# Changing a minibinder against an XRE family antidote protein

The target was the plasmid maintenance system antidote protein, XRE family, from Geovibrionaceae.

Target sequence: MFDRSKITRELSHPGEILKDIYIADTPGLTQQKLAYALGVSFRTINQICNKHRGVTPEVAVRLAKYFNTSPELWLNLQMSYDLQKAERTVDVSNIKPMAV

Starting binder sequence: SRREVVRNNPEFRALVRKLEEEAGFPGLLSSLPSSMPGAALARRLRRLLEYFARDDEVLREEVRAFDWDEFERQLEAAEAAEAAQ

All structures and binding outcomes here were computed predictions, with no experimental measurements behind them.

## Round 1: S35E

The binder's loop residue Ser35 hydrogen-bonded through its backbone to the target's Asn68. Introducing S35E gave no real shift in predicted binding, so serine stayed. The glutamate only grazed Asn68, and its charge apparently found no partner.

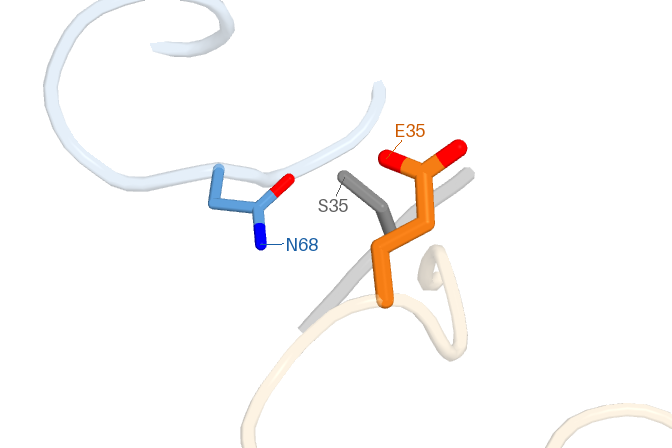
S35E beside target Asn68, with the old side chain gray, the new one orange and the target blue. Here and below, any dashes link polar atoms that lie close in one sampled model; a bond that most other predictions lack is treated as absent in the text.

## Round 2: L28I, M36G and Y51R

In the binder, Leu28 in helix 3 had no lasting target contact, while loop residue Met36 rested against target Asn68. Binder Tyr51, in helix 4, hydrogen-bonded to target Glu16 and covered Ile17 and Ile21.

When all three changes were introduced, predicted binding declined, and none was kept. Binder Ile28 and Gly36 made no steady contact, while Arg51 retained both target isoleucines and formed salt bridges with Glu16 and Asp20. Losing the aromatic ring or loosening the loop may have outweighed those bridges, but the effects could not be separated.

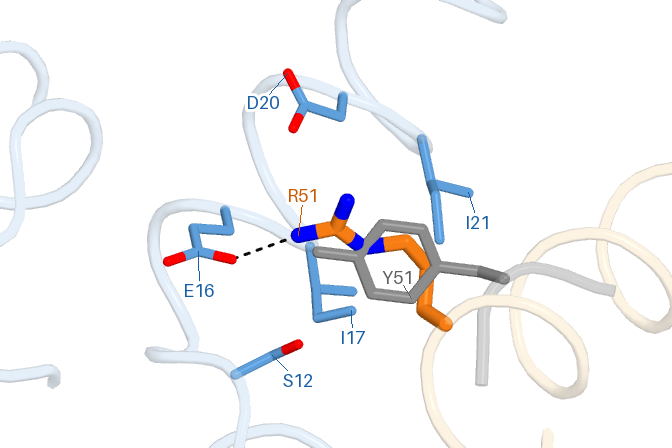
Y51R with target Glu16, Ile17, Asp20 and Ile21.

## Round 3: E21R, S31T and F52L

Binder Glu21, in helix 2, brushed target Phe2 and Ile7. Binder Ser31, in helix 3, lay against target Glu72 and made a backbone hydrogen bond to Ser70. Binder Phe52, in helix 4, pressed on target Ser12, Ile17 and Leu77.

The predicted verdict was an improved binder, which became the best design so far. Its Thr31 kept the serine's contacts and added target Leu73, plausibly through the extra methyl group. Its Arg21 and Leu52 touched the target only lightly, and its Tyr51 gained a hydrogen bond to target Asp20. This round alone could not credit any one change.

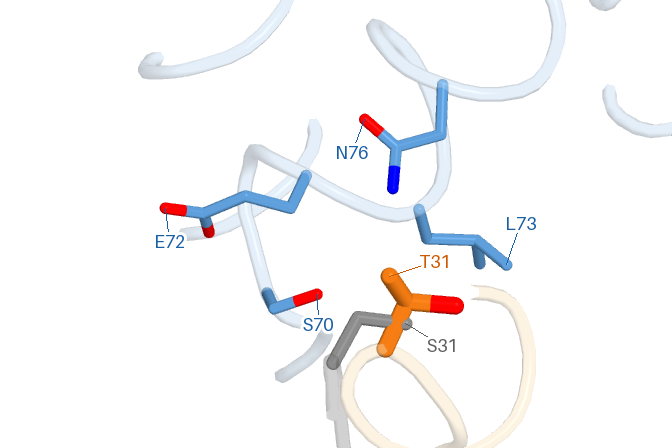
S31T with target Ser70, Glu72, Leu73 and Asn76.

## Round 4: R54H

The binder's loop residue Arg54 hydrogen-bonded to target Ser12 and formed a salt bridge with Glu16. Set against the best design so far, the R54H variant was a stronger predicted binder and was carried forward.

The histidine lay against target Arg9, perhaps a more comfortable neighbor for a largely neutral ring than for another positive charge. Binder Thr31 also gained contact with target Asn76, and binder Leu48 with target Ile21.

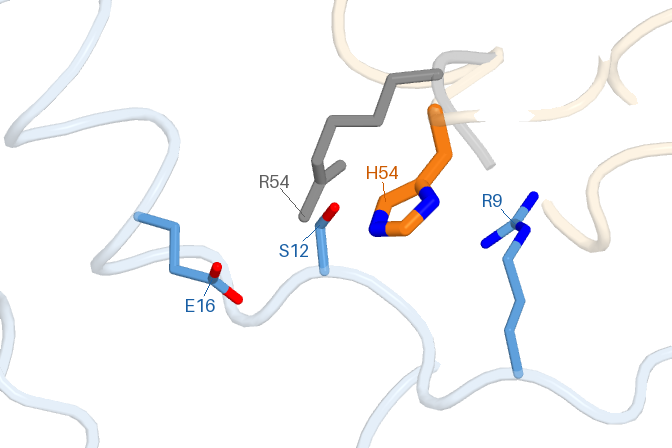
R54H with target Arg9, Ser12 and Glu16.

## Round 5: M36I

By this stage, Met36 in the binder's loop had no persistent target contact. The M36I variant was predicted to be about as good as the best design so far, and methionine stayed. Isoleucine reached target Asn68, but that contact apparently added little.

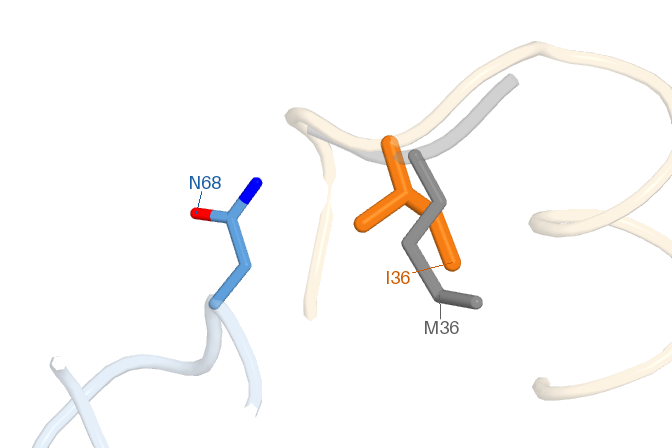
M36I beside target Asn68.

## Round 6: P33H

The binder's loop residue Pro33 only skimmed target Tyr22 and Asn68. Introducing P33H improved predicted binding, and the change was kept.

The histidine settled against target Ser70. Binder Ser34 gained a hydrogen bond to the backbone of target Asn68, and binder Met36 regained contact with that residue. The backbone of binder Pro26 also bonded to target Asn76. Removing proline's constraint may have let the loop fit more closely.

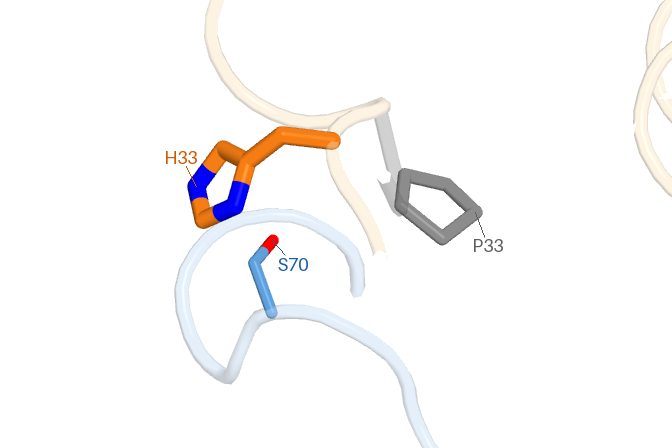
P33H beside target Ser70, with the old binder overlaid on the new pose.

## Round 7: F25I

The binder's loop residue Phe25 lay across target Leu11, Leu77 and Ser80. When F25I was introduced, predicted binding held steady, and phenylalanine stayed. Isoleucine retained only Leu77, suggesting that a smaller hydrophobic side chain could suffice.

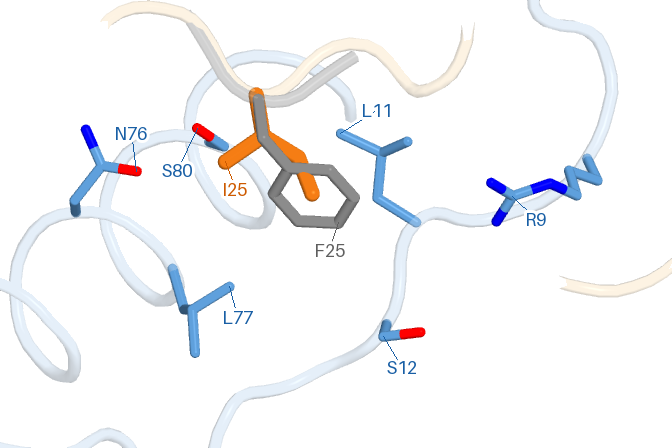
F25I with target residues including Leu11, Leu77 and Ser80.

## Round 8: S34V

Ser34, in the binder's loop, hydrogen-bonded to the backbone of target Asn68. For S34V, the computed verdict was an impaired binder, and the change was dropped. Valine leaned on target Asn68 and Thr69, while binder Met36 lost its contact. Nonpolar packing probably could not replace the hydroxyl's hydrogen bond.

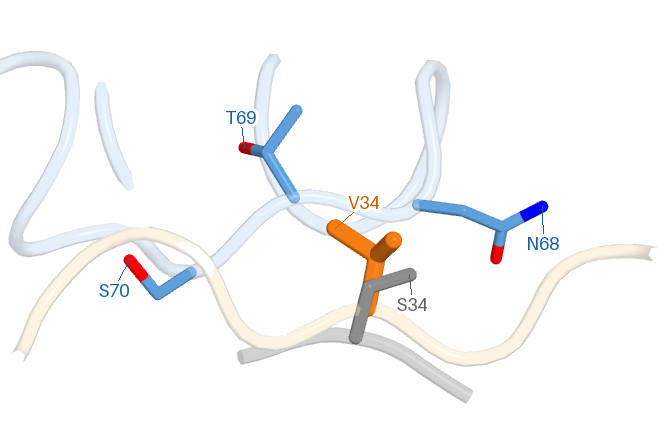
S34V with target Asn68, Thr69 and Ser70.

## Round 9: M36H

Binder Met36 now rested on target Asn68. Compared with the best design so far, the M36H variant was a weaker predicted binder and was set aside. Histidine touched the same residue, so the contacts did not explain the decline.

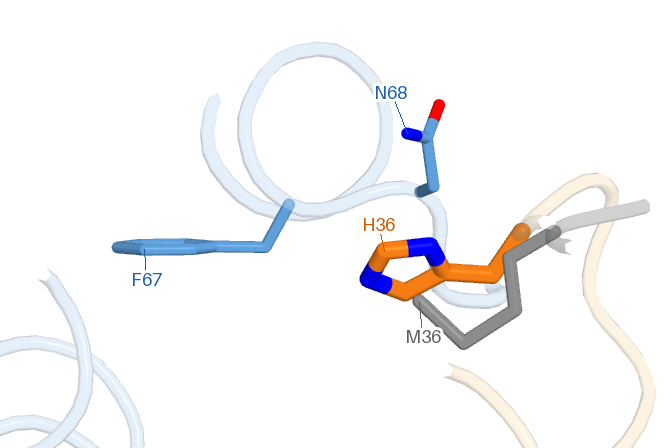
M36H with target Phe67 and Asn68.

## Round 10: A23E

Binder Ala23, in helix 2, made glancing contact with target Ile7, Arg9 and Leu11. The A23E variant was predicted to bind worse than the best design so far, so alanine stayed.

Glutamate formed a salt bridge with target Arg9, but binder Leu52 lost its packing against target Leu77. The bridge may not have repaid that loss and the cost of stripping water from a charged group.

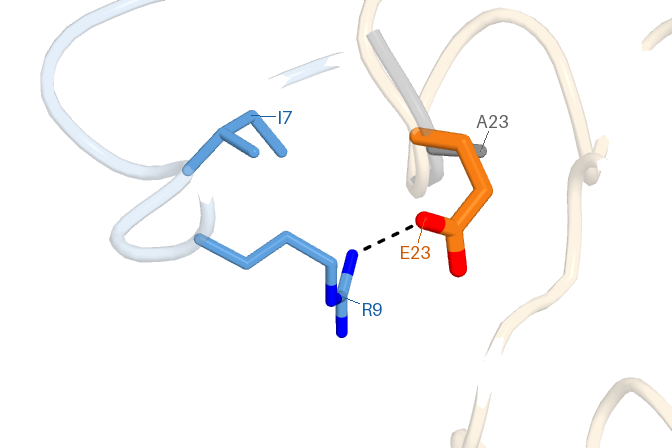
A23E with target Ile7 and Arg9.

## Round 11: S35G

In the binder's loop, Ser35 hydrogen-bonded to target Asn68. Introducing S35G left predicted binding about the same, and serine remained. Glycine bonded to Asn68 through its backbone, suggesting that the hydroxyl was dispensable.

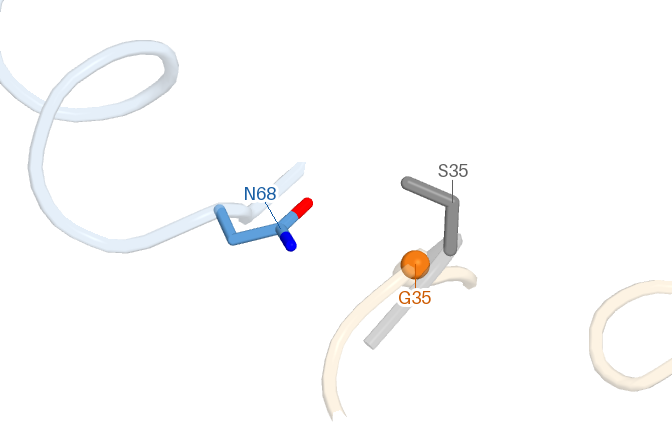
S35G beside target Asn68.

## Round 12: M36I

M36I came up again, this time with the binder's methionine already touching target Asn68. When it entered the best design so far, predicted binding held steady, and it was not adopted. Isoleucine preserved the contact and seemed an adequate substitute. A new hydrogen bond from binder Arg44 to the backbone of target Phe67 brought no evident benefit.

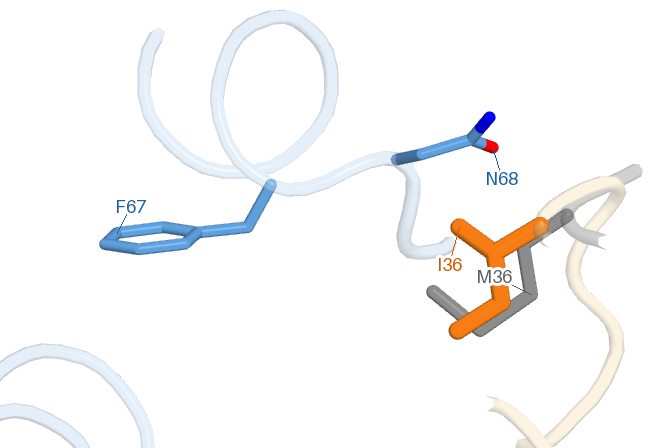
M36I with target Phe67 and Asn68.

## Round 13: S35P

S35P replaced the binder's loop serine that bonded to target Asn68. The predicted verdict was an equivalent binder, so serine stayed. Proline sat against Asn68 while binder Met36 lost that contact, suggesting that neither original interaction was essential.

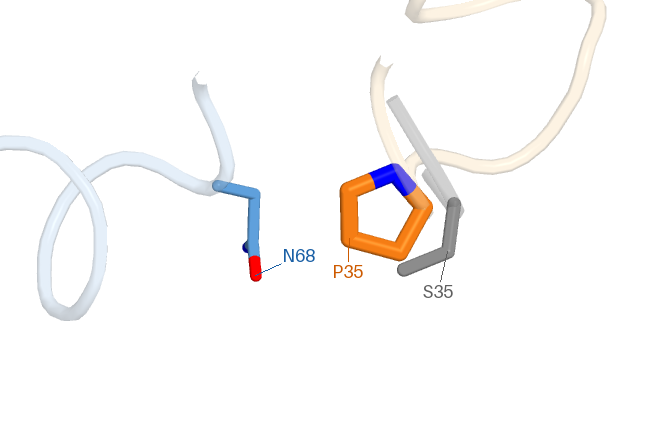
S35P beside target Asn68.

## Round 14: G24Q

The binder's loop residue Gly24 lightly touched target Phe2, Arg4, Ile7, Leu11 and Ser80. Set against the best design so far, the G24Q variant was a weaker predicted binder and was discarded.

Glutamine pressed against target Leu11, but binder Pro26 lost target Phe2, and binder Leu52 lost target Leu77. The loop may have needed glycine's small size or backbone freedom.

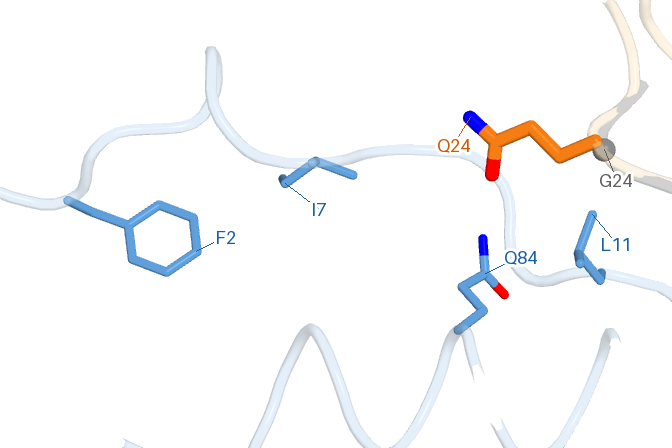
G24Q with target Phe2, Ile7, Leu11 and Gln84.

## Round 15: L52F

Binder Leu52, in helix 4, contacted target Leu77 and made a backbone hydrogen bond to Arg9. The L52F variant, restoring the starting residue, was predicted to bind worse than the best design so far, so leucine stayed.

Phenylalanine reached target Ile17 and Leu77, but binder Phe25, Pro26 and Leu48 lost their respective interactions with target Ser80, Asn76 and Ile17. The larger ring probably crowded its neighbors. This isolated a benefit of leucine, at least in this later design.

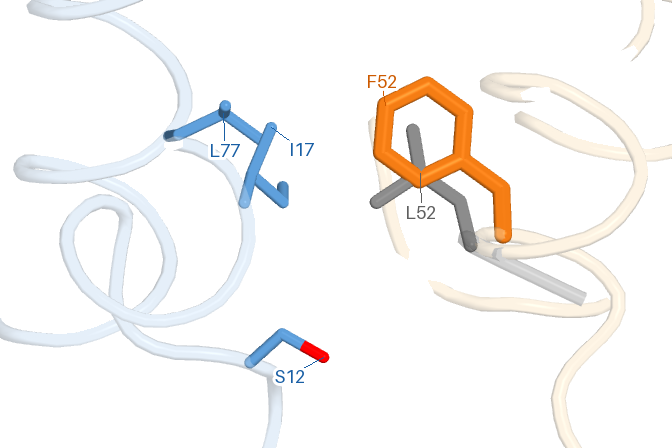
L52F with target Ser12, Ile17 and Leu77.

## Round 16: S35V

The binder's loop residue Ser35 still hydrogen-bonded to target Asn68. Introducing S35V brought a large decline in predicted binding, and the change was dropped.

Valine rested against Asn68, and binder Pro26 lost contact with target Phe2. The missing hydrogen bond was an insufficient explanation, since proline had also lacked it. Unlike glutamate, glycine and proline, valine branches at its first side-chain carbon, which may have strained this loop.

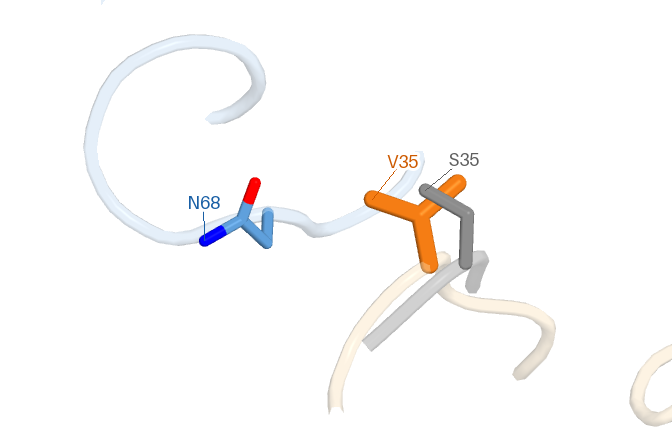
S35V beside target Asn68.

## The final design

The best design overall came from round 6 and carried E21R, S31T, P33H, F52L and R54H. It was predicted to bind far better than the start, with a confidently modelled interface.

Final binder sequence: SRREVVRNNPEFRALVRKLEREAGFPGLLSTLHSSMPGAALARRLRRLLEYLAHDDEVLREEVRAFDWDEFERQLEAAEAAEAAQ

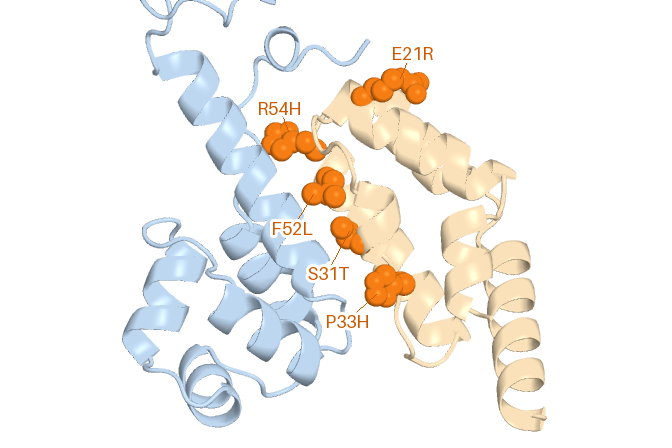
The final complex, with the target pale blue, the binder pale orange and side chains that differ from the start as orange spheres.

## What this target wanted from a binder

The predictions favored hydrophobic packing bordered by polar contacts. On binder helix 4, Leu48 and aromatic Tyr51 covered target Ile17 and Ile21. Binder Arg44 lay against target Tyr22, and positively charged binder Arg47 paired with target Asp25. Target Leu77 was met by binder position 25, where phenylalanine or isoleucine served, and position 52, where leucine did better than phenylalanine. Histidine was preferred to arginine at binder position 54, beside target Arg9.

Along target Asn68 to Asn76, the favored binder offered backbone hydrogen bonds from Pro26 and Thr31, histidine rather than proline at 33, a serine hydroxyl at 34, and methionine or isoleucine at 36.

In the binder, the predictions argued against glutamate at 23, glutamine at 24, histidine at 36, and valine at 34 and especially 35. A new salt bridge or contact did not ensure better predicted binding, particularly when existing interactions were lost with it.